Single edits to a nanobody directed at a TetR family regulator

Target, a TetR family transcription regulator from Halomonadaceae: MSSTTTPALRRVLNAAVVQFARHGYEGASLSRIAADAGIRKASLYSHVKSKDELFLAVFEDALEVEARFAHECFEAPEPTLPGLRYCESLLARYADSDHFRFLLRTSYIPPESLFHELQEGYEGYMQQLLMDFTAALRRHVGGGLADQDAEVMGHAYMGLVDSLHVALIYIGQERFEARVDALERLMNESIERLVAGARHD

Starting binder, a nanobody (VHH): EVQLVESGGGVVQPGGSLRLSCVASRINSFGIGKAWYRQTPGNQRDWLATIKILFDTDYADSVKGRFTVSRDNAKNTVYLQMNSLRPEDTALYYCRDIFGAYWGQGTLVTVSS

Predicted starting complex, target first:
């Protein structure tokens, strides 16, 4: 898979995500981004025509990075419950990834001029999670899983992930971990019923 | 609500060319990257090409060298130039934001002798 992203553009995107994640749209400075990328501000304009365009390019990049991370959480076998590895990874990911902090913070408080683009991109990220969870659930339960049960469980999982994303921004580590534990218990009870039902049918 | 409308499909002989267009409903908005897909009856949609907001492109192996994606951000339009068309390129063609949730009506391309 080849890419046309130049090394200079990559440095710009990497510098920009740090600035936007730390300072938000309004607080980020194109002059600081250029300096951090090791280029002149005038050279930055050869890559982007505006702060909005740069912000959207950074958002696009963050979606790709974090969608890949999320998908990888579902690739390996999950010894306990489908979807738990993603949920358990979120606290560390939020601490370690400028892309993830940027993605979540921007999705909840978007600049007005970019609201629709950001909403649509975040919905797509969540839709990918739903697809990965549903596939993992079907593998776990087996051939007796009815489509309507998979749909109900998928909606429940999305609600749980939404709650965890909010918790990363607003509720702190202790409450986050307690929430994950509670959700694991509820999901386990529901999935056990689906497994038992599939075996009898 | 952002809607993408595909157009430019039609009937063409093998070896021919077509240019498809994908127009976003909001003229003044910068969209994130767009991707082209195609679908034949009874099959899932196949990804063909992506163009990012800063013009990076990527292509499926099946169309690399024959298809070219481009974008005009001032017109909020993405294009797919299809050259050296083959009968197996016959499909309904869709454009979508790379992380969008919706599919449009698509535009039909028929390649037949």
């Amino acid at each position: 898979m080849s890419s046309t992203t130049t090394p200079a553009l990559r440095r710009v995107l990497n510098a920009a995500v740090v600035q936007f994640a730390r300072h938000g749209y309004e607080g980020a400075s194109l002059s600081r981004i250029a300096a951090d990328a090791g280029i002149r501000k005038a050279s930055l304009y050869s890559h982007v025509k505006s702060k909005d365009e740069l912000f959207l390019a950074v958002f696009e990049d963050a979606l790709e990075v974090e969608a890949r991370f999320a998908h990888e959480c579902f690739e390996a076998p999950e010894p306990t419950l489908p979807g738990l590895r993603y949920c358990e990874s979120l606290l560390a990911r939020y601490a370690d990834s400028d892309h993830f902090r940027f993605l979540l913070r921007t999705s909840y408080i978007p600049p007005e001029s970019l609201f629709h683009e950001l909403q649509e991109g975040y919905e797509g990220y969540m839709q990918q999670l739903l697809m990965d969870f549903t596939a993992a659930l079907r593998r776990h339960v087996g051939g007796g899983l009815a489509d309507q049960d998979a749909e109900v469980m998928g909606h429940a999982y999305m609600g749980l992930v939404d709650s965890l994303h909010v918790a990363l921004i607003y509720i702190g580590q202790e409450r986050f971990e307690a929430r994950v534990d509670a959700l694991e218990r509820l999901m386990n009870e529901s999935i056990e019923r689906l497994v038992a039902g599939a075996r009898h049918d | 609500e952002v809607q993408l409308v595909e157009s430019g499909g039609g009937v063409v002989q093998p070896g021919g060319s077509l240019r498809l267009s994908c127009v976003a409903s909001r003229i003044n908005s910068f969209g994130i990257g767009k991707a082209w897909y195609r679908q034949t009856p009874g099959n899932q949609r196949d990804w063909l090409a992506t163009i990012k907001i800063l013009f990076d492109t990527d292509y499926a192996d099946s169309v690399k060298g024959r298809f070219t994606v481009s974008r005009d951000n001032a017109k909020n339009t993405v294009y797919l130039q299809m050259n050296s068309l083959r009968p197996e390129d016959t499909a309904l063609y869709y454009c979508r934001d790379i992380f969008g949730a919706y599919w449009g009506q698509g535009t039909l391309v028929t390649v037949s002798s």

The site combines the target's N-terminal tail with a helical surface where acidic residues (target E53, E60, E64) lie among nonpolar ones (target L56, A57, L63). All three binding loops of the starting nanobody, CDR1 to CDR3, meet the helices, and CDR2 also meets the tail. All structures and binding outcomes here are computed, and none is measured.

Numbering is sequential along each chain and follows no antibody scheme. Residues belong to the binder unless marked as the target's. Each variant is made from, and compared with, the best design so far, called the parent.

1. The edit is D to N at position 56, in CDR2, where D56 packs against and hydrogen-bonds to target T4 and T5. Due to this edit, the predicted interaction is reinforced. N56 still contacts target T4 and bonds to target T5, and K52 gains packing against target E64, although R26 and F30 lose some of theirs. The amide probably helps by preserving hydrogen bonding while removing a negative charge near an acidic surface. The edit is carried forward.

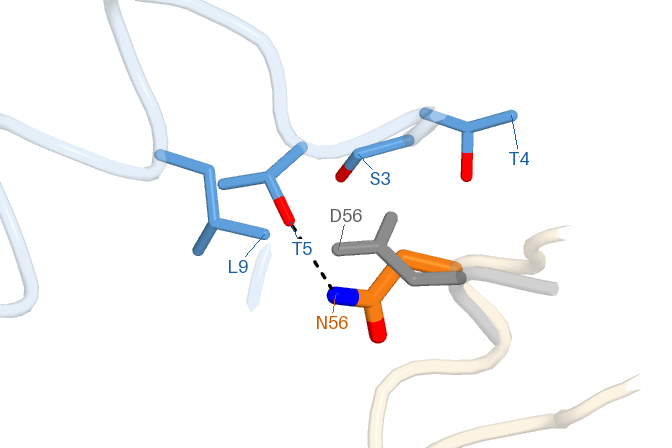
D to N at position 56, with the old side chain in gray, the new one in orange, and target S3, T4, T5 and L9 in blue. The close-ups each come from a single predicted structure, whose polar contacts are dashed; a bond that most other predictions lack is treated as absent in the text.

2. The edit is T to S at position 57, in CDR2, where T57 only grazes target S2, S3 and T4. This variant is predicted to show weaker binding than the parent. The backbone of S57 forms a hydrogen bond to target S2, but K52 loses its packing against target E64. Threonine's branched side chain may matter more for holding the shape of CDR2 than for any direct contact.

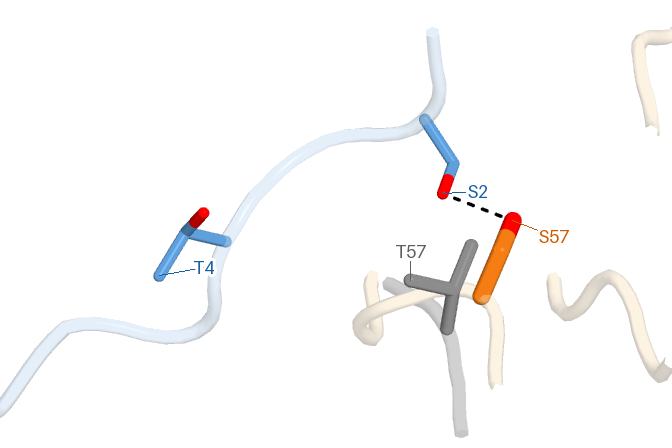
T to S at position 57, with target S2 and T4.

3. The edit is F to R at position 99, in CDR3, where the ring rests on target L63, E64, A67 and G124. Should this edit be made, recognition of the target is expected to deteriorate sharply. The variant cannot be placed reliably on the target, so its contacts are unknown. Arginine complements the site's overall charge, but this patch seems to need a nonpolar surface against it.

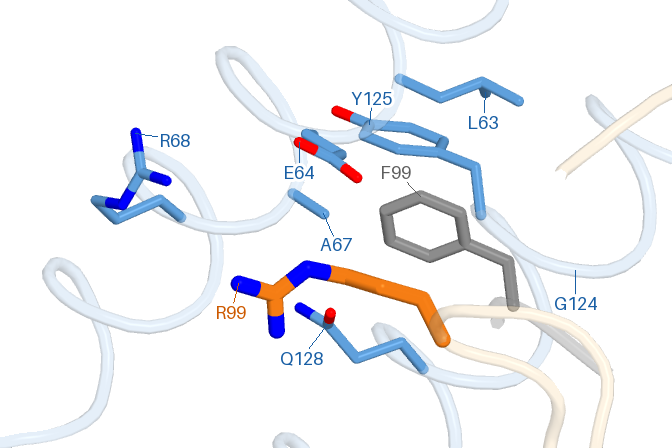
F to R at position 99, with target residues including L63, E64, A67 and G124.

4. The edit is T to L at position 57, replacing the threonine that brushes target S2, S3 and T4. Given this edit, the variant is expected to fall short of the parent in binding the target. L57 makes only marginal contact with target S3, so its added bulk brings no packing. Serine and leucine both lack threonine's branch at the beta carbon, which supports a role for that branch in setting the local backbone.

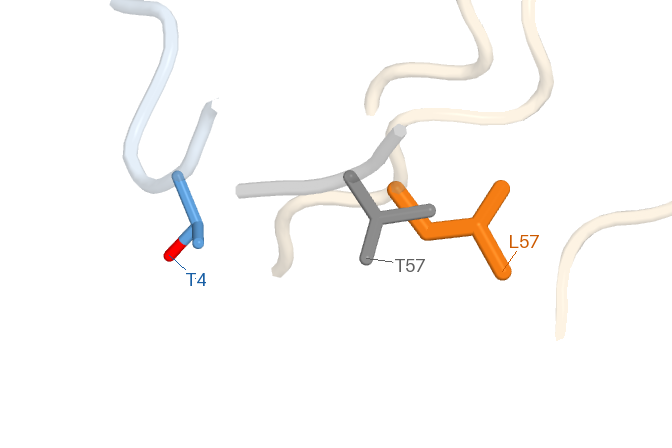
T to L at position 57, with target T4.

5. The edit is L to I at position 54, in CDR2, where L54 sits among target L9, V48, E53 and A57. Once this edit is introduced, the modelled interaction weakens. The binder adopts a different pose, with I54 against target F59 and E60. Because the two residues are isomers of similar hydrophobicity, the original niche probably selects for the shape of leucine.

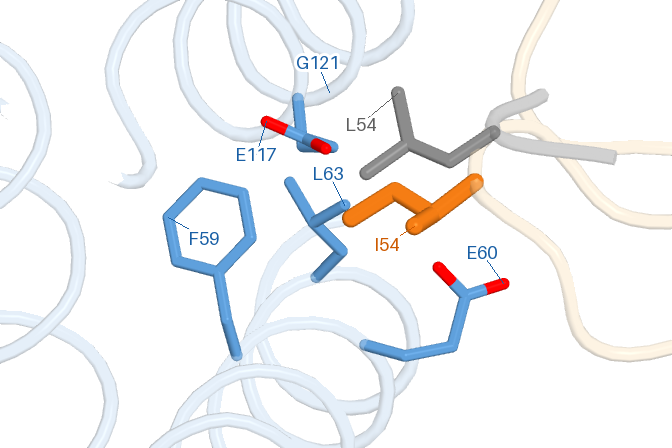
L to I at position 54, with the parent overlaid on the variant's pose and target F59, E60, L63, E117 and G121 drawn.

6. The edit is I to N at position 53, in CDR2. I53 lies against target L56, A57 and E60, and its backbone hydrogen-bonds to that glutamate. Due to this edit, the computed interaction is undermined. N53 keeps the backbone bond and adds another bond to target E60, while N56 gains contact with target L9. Position 53 no longer covers target L56, however, and the extra polar bond apparently does not repay the lost hydrophobic packing.

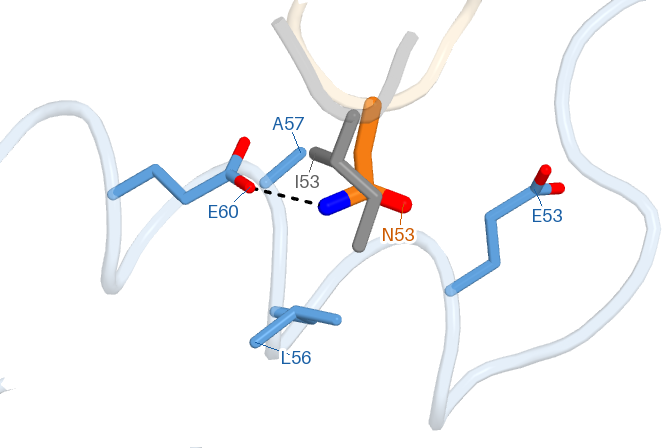
I to N at position 53, with target E53, L56, A57 and E60.

7. The edit is I to F at position 32, in CDR1, where I32 lightly touches target F59, E60 and L63. This variant is predicted to show stronger binding than the parent. F32 packs against target L56, F59, E60, E117 and G121, and F99 gains contact with target E60. The larger ring likely fills space between two helical segments that isoleucine leaves open. This variant becomes the parent.

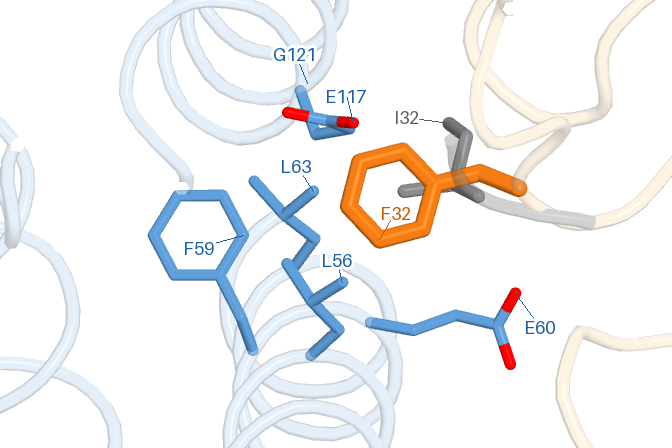
I to F at position 32, with target L56, F59, E60, L63, E117 and G121.

8. The edit is A to H at position 101, in CDR3, where A101 scarcely reaches target Q127 and M131. Should this edit be made, recognition of the target is expected to improve. H101 hydrogen-bonds to the backbone of target G124 and lies against target Q127, Q128 and M131. A ring that can both pack and hydrogen-bond plausibly suits this partly polar stretch of helix. The edit joins N56 and F32 in the parent.

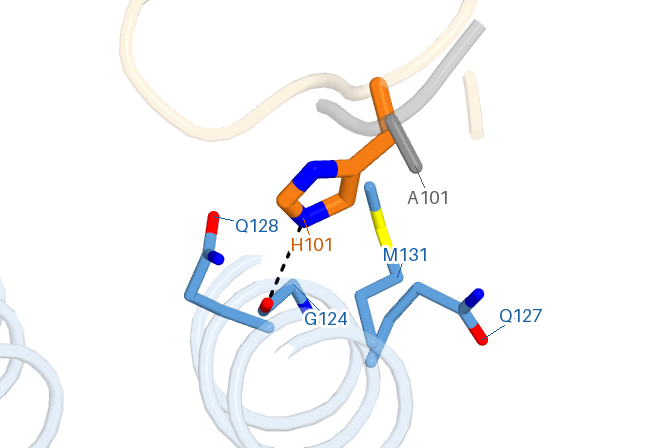
A to H at position 101, with target G124, Q127, Q128 and M131.

9. The edit is K to I at position 34, a CDR1 residue with no persistent target contact. Given this edit, the variant is expected to fall far short of the parent in binding the target. No dependable bound arrangement emerges, and direct contacts do not explain the loss. K34 may support the conformation of the loops or offer longer-range attraction to the acidic site.

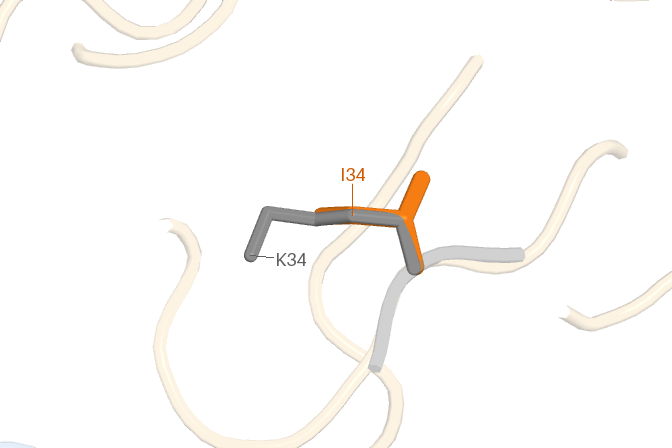
K to I at position 34, with the variant overlaid on the parent's pose and no target residue near enough to draw.

10. The edit is K to N at position 52, in CDR2, where K52 lies against target E60 and forms a salt bridge with target E64. Once this edit is introduced, the predicted interaction weakens greatly. N52 hardly reaches target E60, and the bridge is gone. F30 gains some packing, but N56 loses its hold on target T5 and L9, and I98 leaves target E64. These glutamates probably call for both the reach and the positive charge of lysine.

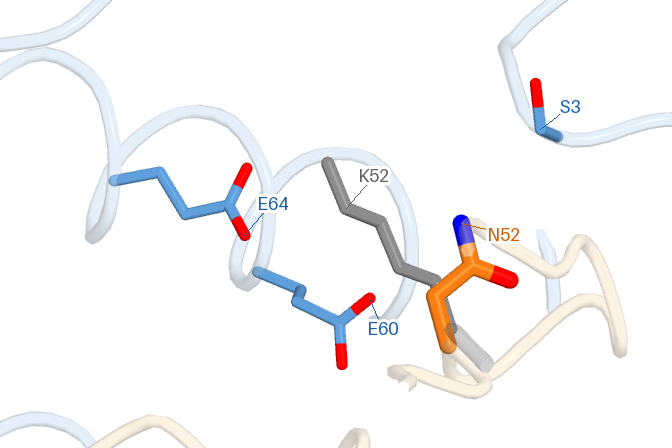
K to N at position 52, with target S3, E60 and E64.

11. The edit is N to G at position 28, in CDR1, where N28 has no lasting contact with the target. With this edit, the modelled interaction is essentially undisturbed. G28 skims target E120 and H101 adds packing against target G124, with no evident benefit. The asparagine side chain seems to contribute little, and the parent is retained.

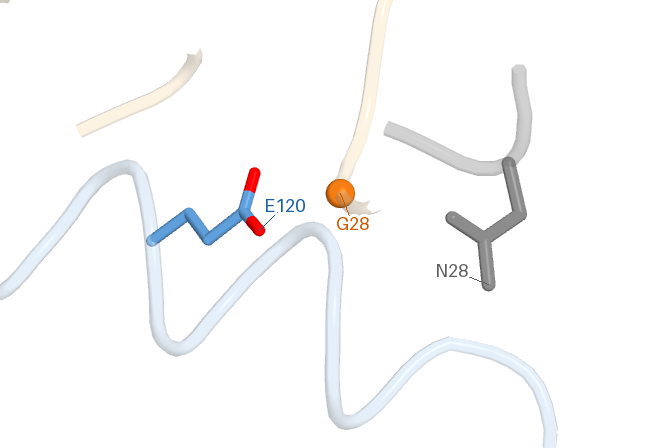
N to G at position 28, with the parent overlaid on the variant's pose and target E120 drawn.

12. The edit is I to P at position 98, in CDR3, where I98 packs against target E60 and E64. This variant is predicted to show much weaker binding than the parent. P98 only grazes target E64, and the binder shifts. F99 trades target E60 for target A67 and Q128, D58 meets target T4, and N56 loses target T5 and L9. Proline likely both removes useful packing and constrains the CDR3 backbone unfavorably.

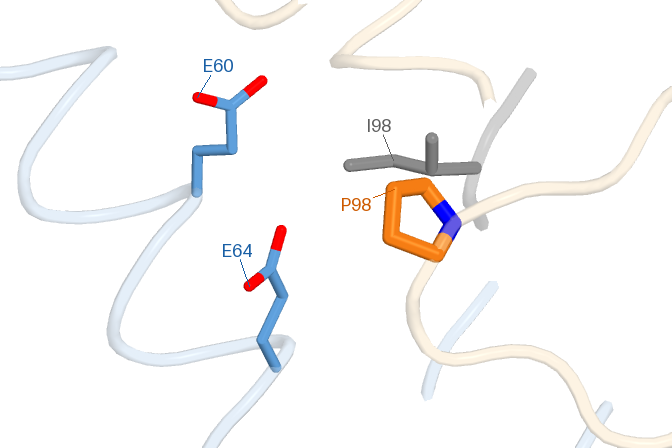
I to P at position 98, with target E60 and E64.

13. The edit is D to L at position 58, in CDR2, where D58 contacts target S3 and hydrogen-bonds to its backbone. Should this edit be made, recognition of the target is expected to continue largely unaltered. L58 keeps the contact without the bond, and H101 adds packing against target G124. A bond to the presumably mobile end of the tail may be worth little. The parent keeps D58.

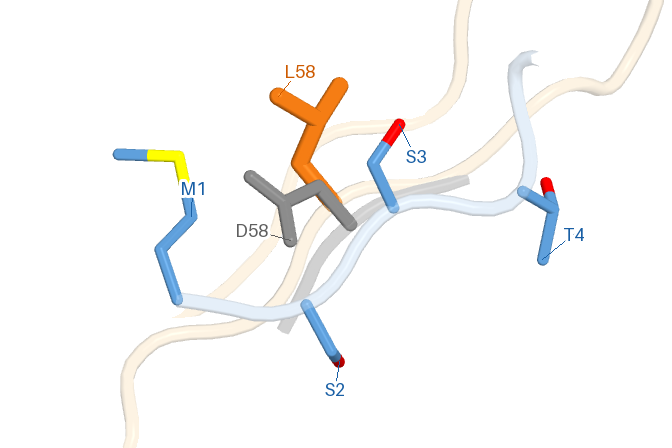
D to L at position 58, with target M1, S2, S3 and T4.

14. The edit is F to D at position 55, a CDR2 residue that does not consistently touch the target. Given this edit, the variant is expected to roughly equal the parent in binding. D55 brushes target S3 and D58 loses its packing there, while F30 gains contacts with target D52, E53 and L56. Position 55 probably faces mostly solvent, which would explain its tolerance of so different a side chain. The edit is not carried forward.

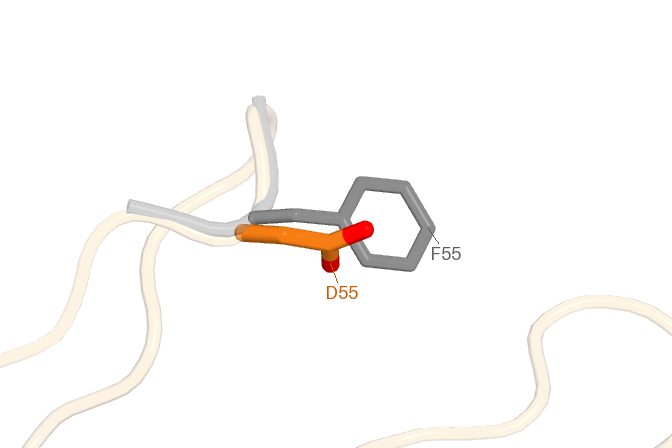
F to D at position 55, with no target residue near enough to draw.

15. The edit is F to Q at position 99, where the ring in the current parent covers target E60, L63 and E64. Once this edit is introduced, the computed interaction weakens. Q99 retains only target L63, and a new contact between F30 and target L56 does not compensate. Together with the arginine variant, this suggests that the patch prefers a broad nonpolar ring to a flexible polar chain.

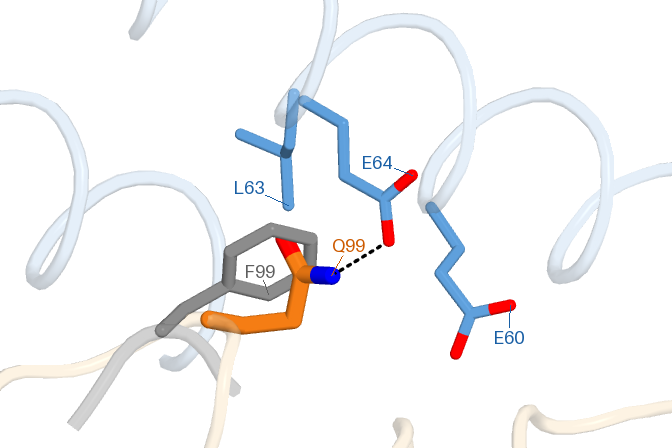
F to Q at position 99, with target E60, L63 and E64.

16. The edit is L to H at position 54, where leucine now contacts target V48, E53 and A57. Due to this edit, the predicted interaction is severely undermined. H54 keeps just a faint contact with target A57, and the binder moves. F32, I98 and F99 find new contacts, but F32 loses target L56, I53 loses target A57, and N56 loses its bond to target T5. A rigid polar ring appears to fit this largely nonpolar niche poorly.

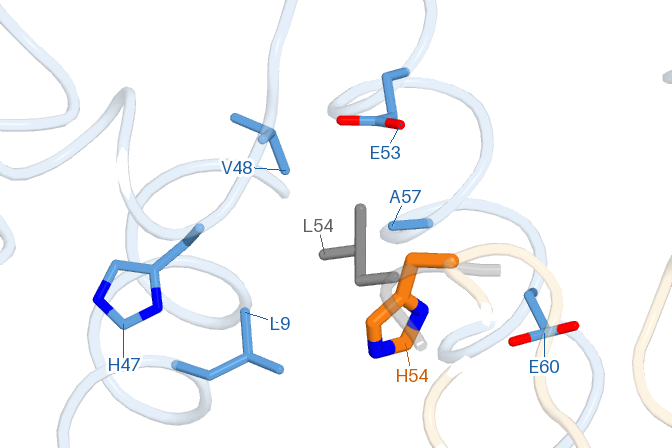
L to H at position 54, with target L9, H47, V48, E53, A57 and E60.

17. The edit is S to T at position 29, in CDR1, where S29 hydrogen-bonds to target E120. This variant is predicted to show binding on par with the parent. T29 has no stable target contact, while H101 adds packing against target G124. The serine's bond is probably exposed and easily replaced by water. The parent is unchanged.

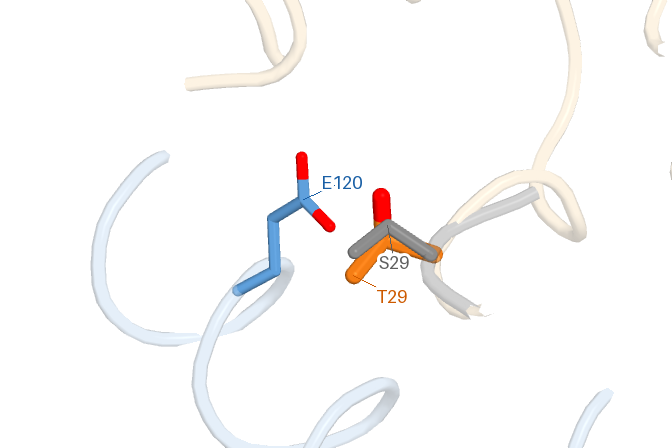
S to T at position 29, with target E120.

18. The edit is L to E at position 54, replacing the leucine that rests on target V48, E53 and A57. Should this edit be made, recognition of the target is expected to deteriorate. E54 still contacts target V48 and E53, but brings its negative charge close to the latter. The pose shifts, with D58 moving from target S3 to target T4, F32 gaining target L63, and N56 losing target T5 and L9. Charge repulsion likely adds to the cost of losing leucine's fit.

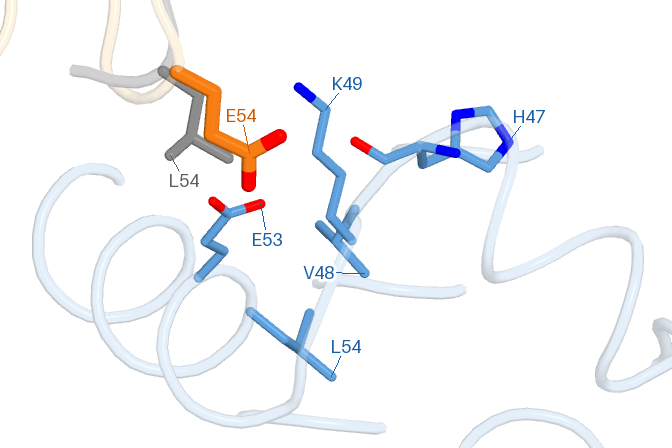
L to E at position 54, with the parent overlaid on the variant's pose and target residues including H47, V48, K49 and E53 drawn.

The best design overall is variant 8, which combines D to N at position 56, I to F at position 32 and A to H at position 101. It is predicted to bind far better than the starting nanobody, and its interface is modelled with confidence.

Final binder: EVQLVESGGGVVQPGGSLRLSCVASRINSFGFGKAWYRQTPGNQRDWLATIKILFNTDYADSVKGRFTVSRDNAKNTVYLQMNSLRPEDTALYYCRDIFGHYWGQGTLVTVSS

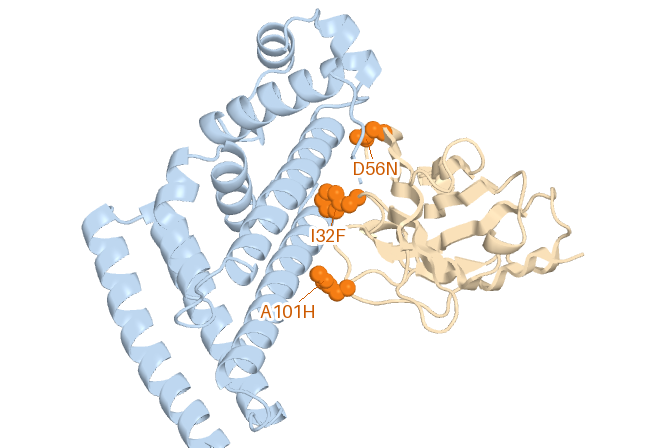
The whole final complex, with the target in pale blue, the binder in pale orange and the side chains that differ from the start as orange spheres.

The predictions favor a binder that surrounds target E60 with well-fitted nonpolar side chains: aromatic rings at positions 32 and 99, isoleucines at 53 and 98, and leucine specifically at 54. The backbones of G33 and I53 hydrogen-bond to that glutamate, and a lysine at 52 pairs with target E64. At the margins, they favor a neutral amide at 56 against the target's tail and a histidine at 101 against the helix bearing target Q127 and M131. K34 and T57 are best kept despite making little or no contact, whereas positions 28, 29, 55 and 58 each tolerate the one replacement tried. The predictions argue against polar replacements at 53, 54 and 99, altered branching at 54, proline at 98, and removal of the lysine at either 34 or 52.